Antibody Fv design against Malacoplasma cytidine deaminase

The target is cytidine deaminase from Malacoplasma: MNTKLIFDKLMELKENAYVPYSDFYVSAIVKSNGKYYYGVNIENSSYPVTLCAERSAIAAAISSGNRSIDEVYLLTKSNGFGMPCGMCRQFMSDFMKDDDQKIYVFNKFGQYKIYTIGEILKNRFTHEDLINR

The starting Fv, with heavy (HC) and light (LC) chains each numbered sequentially: VH: EVQLVQSGAEVKKPGESLKISCKGSGYDFTNDWIGWVRQMPGKGLEWMGIIFFHNSVTRYSPSFQGQVTISADKSISTAYLQWSSLKASDTAMYYCARRNVWARPSQFKIYWGQGTLVTVSS VL: QSVLTQPPSVSGAPGQRVTISCTGSSSNMGDRDVVHWYQQLPGTAPKLLIYGDDDRASGVPDRFSGSKSGTSASLAITGLQSEDEADYYCQSTNSSTYTSVFGGGTKLTVL

Computed backbone of the complex, before any changes:
């Protein structure tokens, strides 16, 4: 799919976001082994239980038998380019082992920026943060 | 269509308790978010808190935490705002506002009650 | 909590464009926080104008528009009319706590 079709799909998907608490929708598409998997954020009244759109999409890809994510496409409600949260960045890193793998971040107007997984991991959690869980 | 009807105006003395109501007219609003907003005379709007009716979760503004109680009775489709001991500074107009929890992002609407005037004076 | 900062008043002549600013901080108006705008006519309950930063509520003319950039939001009114004379409030909903805060309000006077 080209970026125009991906944006149109992201805009369709966002209508399925479950965001009764904040009204802040996110939709995500991930590419794995030539196929596309979809996710939206699913809020919970206890915020730490909330499932982000990226993790929702990756869960769909893994549940379909995949073990890697090739590319990520995000749409947020923001007029700017909303970045994945730290938990979602860490989650994606286990499935995107090539630092040059691309993450497309769209705004609601269809404009986008391209980042790599390596770029967004510059602020990764410390070894202590990961192991002490 | 959902309508919010608030209880009538109240005149109270300091130290008295009060419970005002916000009832969904013609519909069961157990699937709604009900928020409470204070407007002191000649002043702006202040967000007090919200009850997420379908799971009974409440959230309060830090300024109102411990000052009021927000609650609901699902059997009569009614949300409440309650004080255990009123102060003269509680004199204000109190609005309730509603959003349906199942509305999709593109179907966003907020409905407002007519307001309840509370006057606290000795 | 802190209120969002709005100018206490703005004014404009009929047919002109006015803007009303709403400024917060990263803690109450960050990238993941959602801004709504309300109009309040004297003696009435508030009415939703703009939701989700820039989406018009049903029945609101397209001369009303909203925007948000950084920690600031703006309501623009073009083609100003006498019936636009009212108080205007921004509200920001925090995506982490699910709590909200209003701006201090802006009185719009049509000259």
């Amino acid at each position: 799919m080209n970026t125009k079709l991906i944006f149109d799909k992201l805009m369709e998907l966002k209508e399925n976001a479950y965001v009764p608490y904040s009204d802040f929708y996110v939709s995500a598409i991930v590419k794995s082994n030539g196929k596309y998997y979809y996710g939206v954020n699913i809020e919970n009244s206890s915020y730490p239980v909330t499932l982000c759109a990226e993790r929702s999409a990756i869960a769909a890809a893994i549940s379909s038998g995949n073990r890697s994510i090739d590319e990520v496409y995000l749409l947020t409600k923001s007029n700017g380019f909303g970045m994945p949260c730290g938990m979602c960045r860490q989650f994606m890193s286990d499935f995107m082992k090539d630092d040059d793998q691309k993450i497309y971040v769209f705004n609601k107007f269809g404009q986008y920026k391209i980042y790599t997984i390596g770029e967004i991991l510059k602020n990764r959690f410390t070894h202590e943060d990961l192991i002490n869980r | 269509e959902v309508q919010l009807v608030q209880s009538g105006a109240e005149v109270k003395k300091p130290g008295e308790s009060l419970k005002i109501s916000c009832k969904g007219s013609g519909y069961d609003f157990t699937n709604d978010w009900i928020g409470w907003v204070r407007q002191m005379p000649g002043k702006g709007l202040e967000w007090m808190g919200i009850i997420f009716f379908h799971n009974s979760v409440t959230r309060y503004s830090p300024s109102f935490q411990g000052q009021v109680t927000i609650s609901a009775d699902k059997s009569i489709s009614t949300a409440y705002l309650q004080w255990s001991s009123l102060k003269a500074s509680d004199t204000a107009m109190y609005y309730c506002a509603r959003r349906n929890v199942w509305a999709r992002p593109s179907q966003f609407k907020i409905y407002w009650g007519q307001g309840t005037l509370v006057t606290v004076s000795s | 909590q802190s209120v969002l900062t709005q100018p206490p008043s703005v004014s404009g002549a009929p047919g002109q464009r006015v803007t009303i600013s709403c400024t917060g901080s990263s803690s109450n108006m960050g990238d993941r926080d959602v801004v709504h705008w309300y109009q309040q006519l004297p003696g009435t309950a508030p009415k939703l104008l703009i939701y989700g930063d820039d989406d018009r509520a049903s029945g609101v003319p397209d001369r009303f528009s909203g925007s948000k950039s950084g920690t600031s939001a703006s309501l623009a009114i073009t083609g100003l009319q006498s019936e636009d004379e009212a108080d205007y409030y921004c509200q920001s909903t925090n995506s982490s706590t699910y709590t909200s805060v209003f701006g201090g309000g802006t009185k719009l006077t049509v000259l």

All structures here are computed, so every effect on binding is a prediction rather than a measurement.

1. What does LC S96Y in CDR-L3 do to the starting design, the initial template? It is expected to hurt. LC Ser96 only grazes target Tyr47, and with tyrosine the variant cannot be placed reliably on the target. The ring may be too bulky for this spot, though no contacts are available to confirm that. Serine stays.

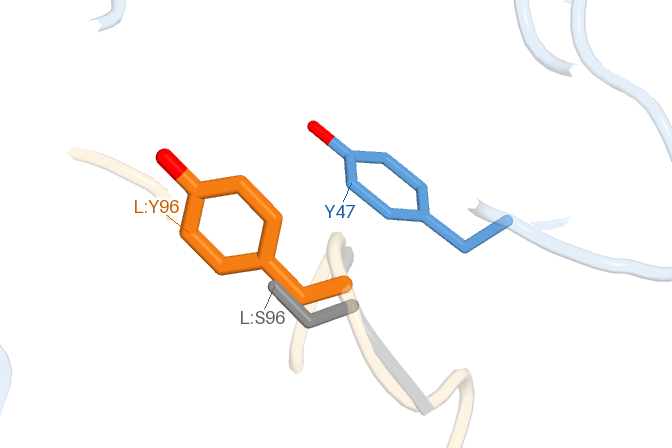
LC S96Y beside target Tyr47, with the old side chain in gray, the new one in orange and the target in blue. Dashes in these pictures mark polar contacts in a single prediction; the discussion ignores those that don't recur across predictions.

2. How does HC P105Q in CDR-H3 fare? Computed binding goes up sharply. HC Pro105 rests against target Glu15 and Tyr25. Glutamine keeps that packing and adds backbone hydrogen bonding to Glu15, plausibly because it has the backbone NH that proline lacks. Nearby, HC Arg104 gains a salt bridge to target Glu15, and HC Arg99 trades a hydrogen bond with the target's Pro20 backbone for one with Tyr25. This variant becomes the template.

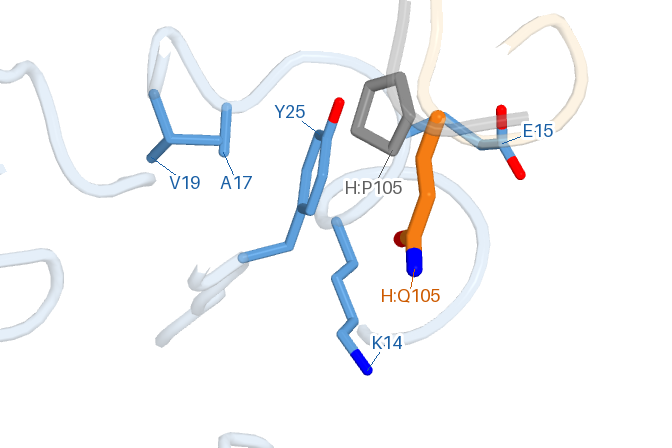
HC P105Q with target Lys14, Glu15, Ala17, Val19 and Tyr25.

3. What follows from LC Y98E in CDR-L3? The modelled interaction gets weaker. LC Tyr98 lies against target Tyr21, Ser22, Ser45 and Tyr47, and hydrogen-bonds to the target's Thr50 and Asn44 backbone. Glutamate retains only the Tyr21 packing and sits near target Glu43. Lost surface contact and repulsion between like charges probably both contribute, and the template keeps its tyrosine.

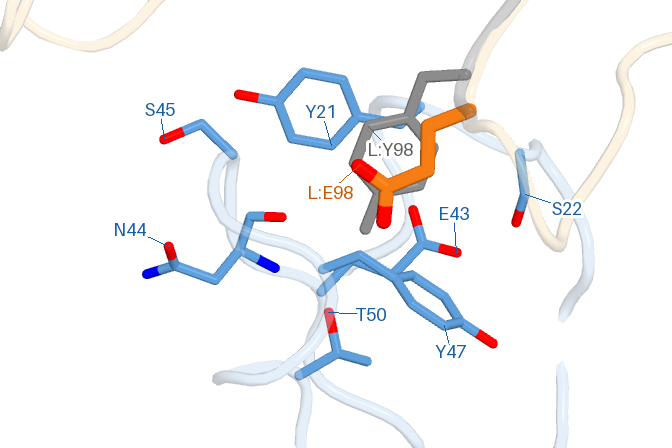
LC Y98E among target Tyr21, Ser22, Glu43, Asn44, Ser45, Tyr47 and Thr50.

4. What happens with LC V34W+H36N in CDR-L1? The modelled interface deteriorates badly. In the template, LC Val34 touches target Asp23 and Phe24, while LC His36 hydrogen-bonds to that aspartate. The variant has no dependable bound arrangement. Tryptophan may crowd the site, or the shorter asparagine may miss its partner, but the effects cannot be separated. Both replacements are dropped.

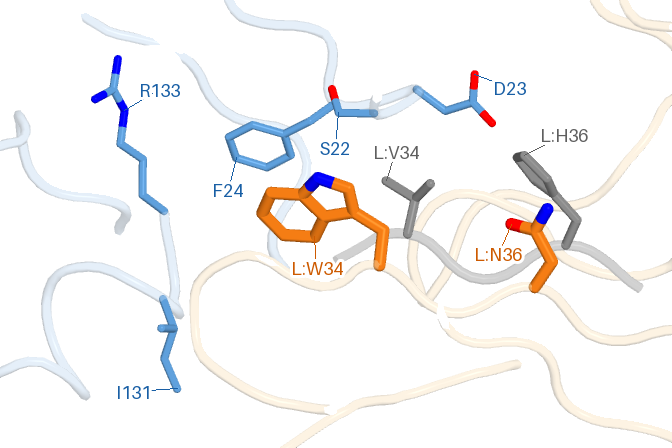
LC V34W+H36N near target Ser22, Asp23 and Phe24.

5. What is the effect of HC R99L + LC R32M? Computed binding goes down steeply. HC Arg99 in CDR-H3 forms a salt bridge with target Asp23 and a hydrogen bond with target Tyr25, while LC Arg32 in CDR-L1 leans on target Phe24. No trustworthy complex emerges for the variant. Leucine cannot make a salt bridge, which is a likely cause, although methionine may contribute. The template stands.

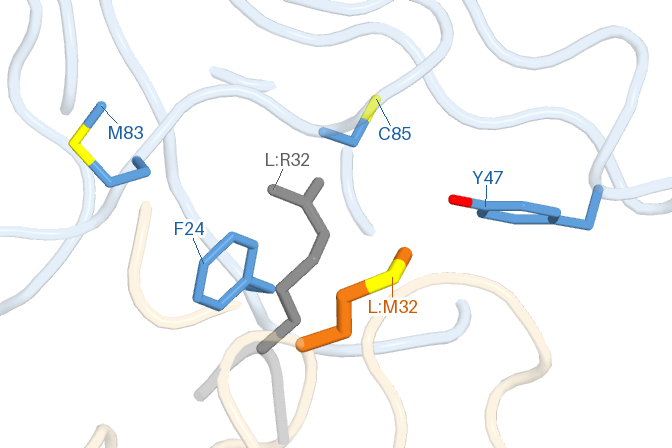
LC R32M, overlaid on the template's pose, with target Phe24, Tyr47, Met83 and Cys85.

6. How does HC S106R in CDR-H3 compare with the template? This replacement is expected to hurt greatly. HC Ser106 hydrogen-bonds to target Glu15 through both backbone and side chain, whereas the arginine variant's position on the target is uncertain. Arginine complements glutamate in charge, but its length probably does not suit a close fit built around a small hydroxyl group. Serine is retained.

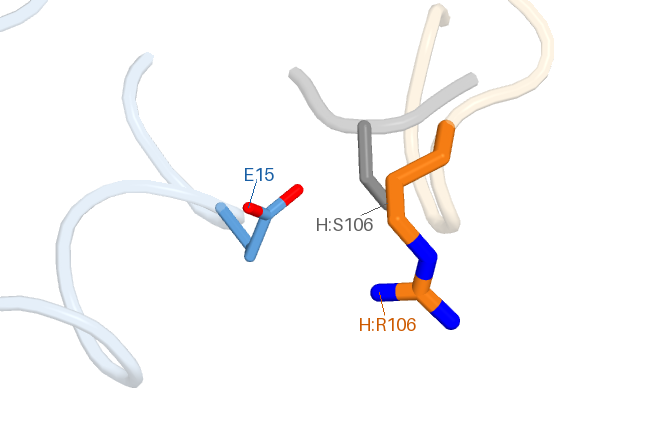
HC S106R next to target Glu15.

7. What comes of HC W102N+Q105P in CDR-H3? The modelled interface deteriorates. HC Trp102 sits against target Tyr18, which asparagine hardly reaches. Restoring HC Pro105 also removes that position's backbone hydrogen bonding to target Glu15, and HC Arg59 loses its bond to the target's Ser45 backbone. Some new packing appears elsewhere, apparently too little to compensate. Either replacement could be responsible, and neither is kept.

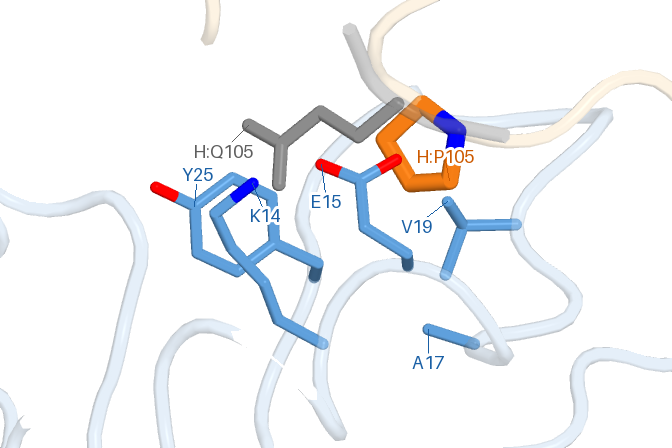
HC Q105P with target Lys14, Glu15, Ala17, Val19 and Tyr25.

8. What about HC R99L + LC R32F? The modelled interaction gets much weaker. Phenylalanine could in principle take over the contact of LC Arg32 with target Phe24, but the variant finds no reliable binding mode. As in variant 5, leucine removes the charge that HC Arg99 offers target Asp23, making that shared replacement the main suspect. The template is unchanged.

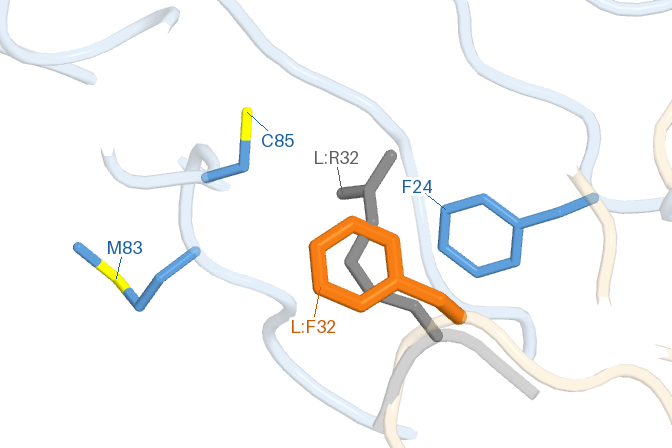
LC R32F, overlaid on the template's pose, with target Phe24, Met83 and Cys85.

9. Where does HC R99K+Q105P lead? Computed binding stays about level. HC Lys99 preserves the salt bridge to target Asp23 but not the hydrogen bond to Tyr25, and proline again gives up backbone bonding to target Glu15. Meanwhile, the LC gains hydrogen bonds to target Lys77, Ser78 and Met83. Given the value of glutamine in variant 2, lysine may be offsetting its loss. The template remains as it is.

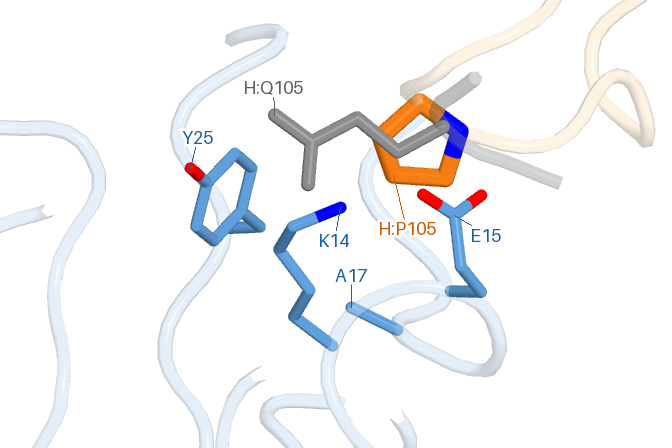
HC Q105P beside target Lys14, Glu15, Ala17 and Tyr25.

10. How does the interface respond to HC F52Y+K109E? The modelled interface improves. In CDR-H2, HC Phe52 touches target Tyr21, and tyrosine extends that packing to Pro20. HC His54, Asn55 and Ala103 gain hydrogen bonds to target Tyr18, Tyr21 and Tyr25, respectively, although HC Gln105 loses some contact with target Glu15. HC position 109 in CDR-H3 has no lasting target contact before or after. The contacts therefore point to tyrosine, but an indirect effect of glutamate remains possible. Both replacements enter the template.

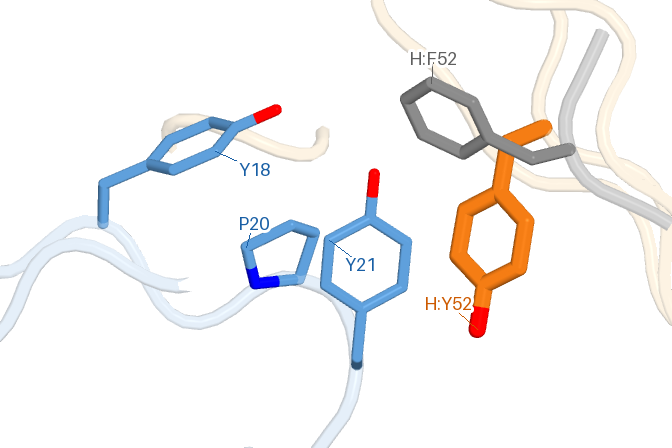
HC F52Y with target Tyr18, Pro20 and Tyr21.

11. What does HC R99I do on its own? Computed binding goes down by a large margin. In the current template, HC Arg99 pairs with target Asp23 and hydrogen-bonds to the target's Val19 backbone. The isoleucine variant cannot be positioned with any certainty. This single replacement shows that the position matters in the model, probably because the aspartate needs a positive partner. Arginine stays.

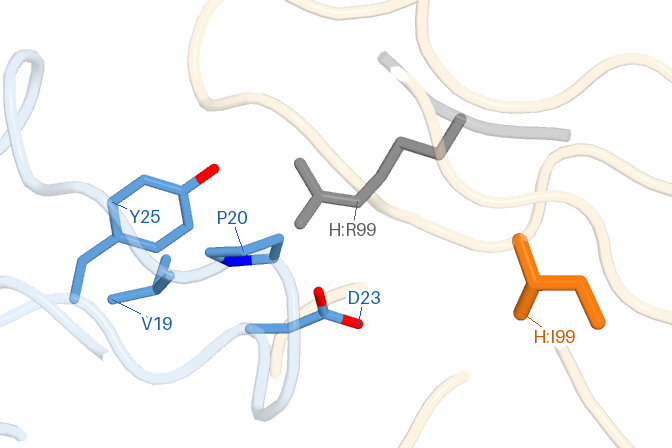
HC R99I, overlaid on the template's pose, with target Val19, Pro20, Asp23 and Tyr25.

12. What results from LC G30S+Y98L? The modelled interaction is essentially unchanged. LC position 30 in CDR-L1 makes no persistent target contact with either residue. LC Leu98 still meets target Tyr21 and Tyr47 but loses the tyrosine's contacts with Ser22, Ser45 and Thr50, while LC Arg32 gains a hydrogen bond to the target's Met83 backbone. Compared with variant 3, this suggests that uncharged bulk matters more here than the hydroxyl. Neither replacement is carried forward.

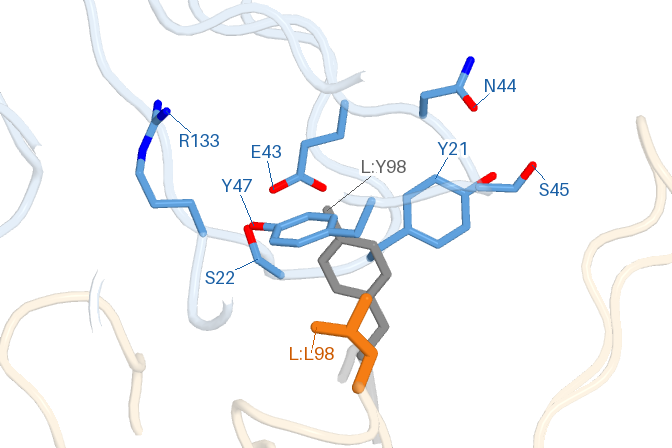
LC Y98L among target Tyr21, Ser22, Glu43, Asn44, Ser45 and Tyr47.

13. How does HC R104K + LC R32S turn out? Computed binding holds roughly steady. In CDR-H3, HC Lys104 keeps the arginine's packing against target Glu15 but not its hydrogen bond to Asn16. LC Ser32 still touches target Phe24, and HC Gln105 loses a bond to target Lys14. Neither arginine appears essential, but the template stays the same.

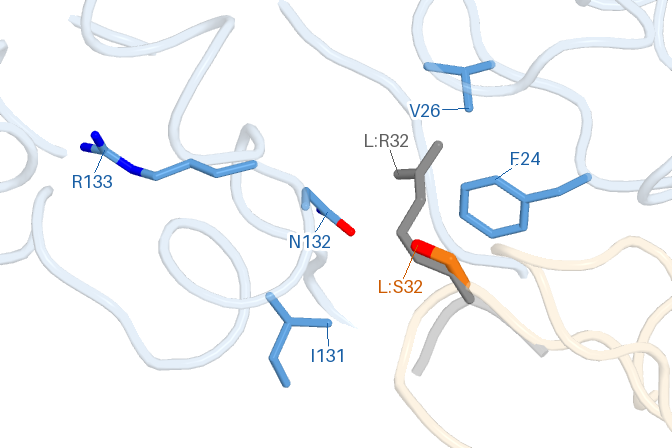
LC R32S with target Phe24, Val26, Ile131, Asn132 and Arg133.

14. What do HC Y52I+F108Y do together? They are expected to hurt. HC Ile52 keeps contact with target Tyr21 but loses Pro20. In CDR-H3, HC Phe108 lies against target Asp23 and Tyr25, whereas tyrosine adds a hydrogen bond to the former and leaves the latter. HC His54 and Arg99 also lose hydrogen bonds. The new polar contact seems not to repay these losses, though neither replacement can be singled out. Both are discarded.

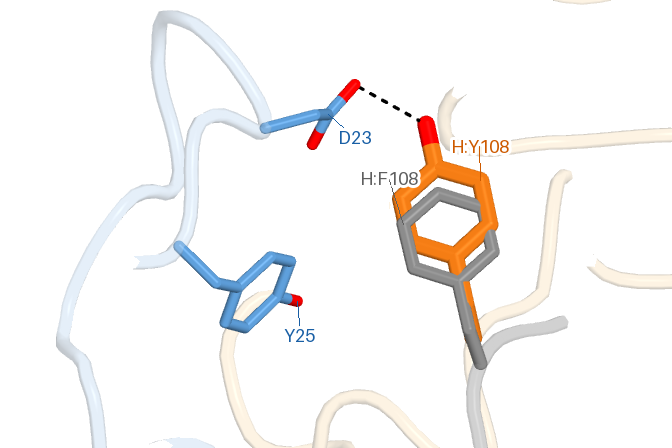
HC F108Y beside target Asp23 and Tyr25.

15. What is the outcome of HC R99W? The modelled interface deteriorates severely. The variant yields no credible complex to compare with the bonds of HC Arg99 to target Val19 and Asp23. Tryptophan is large but, like leucine and isoleucine, uncharged, so bulk apparently cannot substitute for the salt bridge. The template is kept.

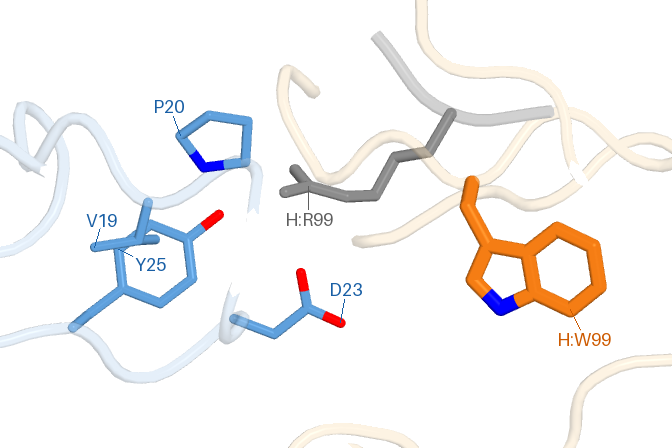
HC R99W, overlaid on the template's pose, with target Val19, Pro20, Asp23 and Tyr25.

16. How does HC R99K+R104K fare? The modelled interaction gets stronger. HC Lys99 maintains the salt bridge to target Asp23, and HC Lys104 stays against target Glu15. The arginines' hydrogen bonds to target Val19 and Asn16 disappear, so the contacts do not explain the gain. Variants 9 and 13 hint that HC Lys99 contributes more, but neither tests a lysine alone. This variant becomes the template.

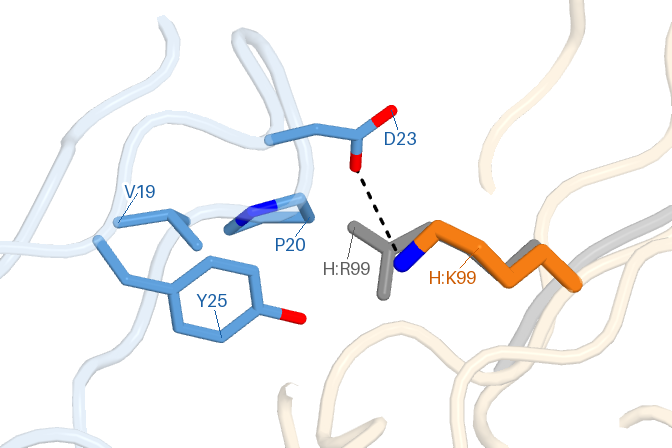
HC R99K with target Val19, Pro20, Asp23 and Tyr25.

The best design overall is variant 16, which carries HC F52Y+R99K+R104K+P105Q+K109E and an unchanged LC. Its predicted binding is far better than that of the starting design, and its interface is modelled with confidence.

Its sequence is: VH: EVQLVQSGAEVKKPGESLKISCKGSGYDFTNDWIGWVRQMPGKGLEWMGIIYFHNSVTRYSPSFQGQVTISADKSISTAYLQWSSLKASDTAMYYCARKNVWAKQSQFEIYWGQGTLVTVSS VL: QSVLTQPPSVSGAPGQRVTISCTGSSSNMGDRDVVHWYQQLPGTAPKLLIYGDDDRASGVPDRFSGSKSGTSASLAITGLQSEDEADYYCQSTNSSTYTSVFGGGTKLTVL

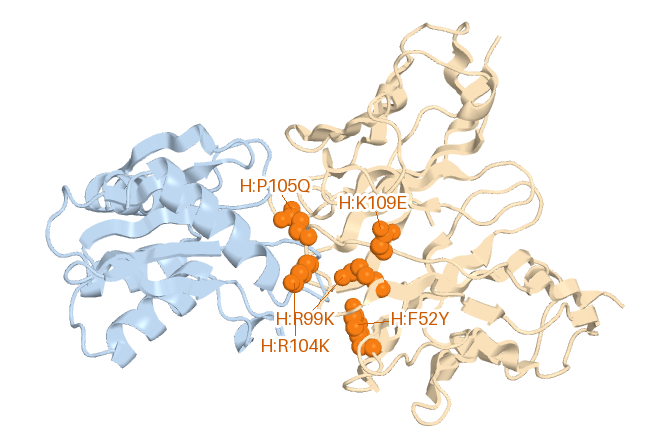
The whole final complex, with the target in pale blue, the binder in pale orange and the side chains that differ from the start as orange spheres.

The predictions favor a binder that grips the target from Glu15 through the Tyr18 to Tyr25 loop. The clearest preference is for a positive side chain at HC 99 facing target Asp23, with lysine in the best design. Near target Glu15, they favor glutamine over proline at HC 105, probably for its backbone NH, and a small hydrogen-bonding serine at HC 106.

Around these polar contacts, the favored design uses aromatic packing: HC Tyr52 against target Pro20 and Tyr21, HC Trp102 against target Tyr18, and HC Phe108 against target Asp23 and Tyr25, although the evidence for each comes from paired replacements. LC 98 appears to accept tyrosine or leucine against target Tyr21 and Tyr47, and LC 32 and HC 104 tolerate some change.

The models argue against hydrophobic residues at HC 99, arginine at HC 106, tyrosine at LC 96, a negative charge at LC 98 beside target Glu43, and the combination LC V34W+H36N next to target Asp23.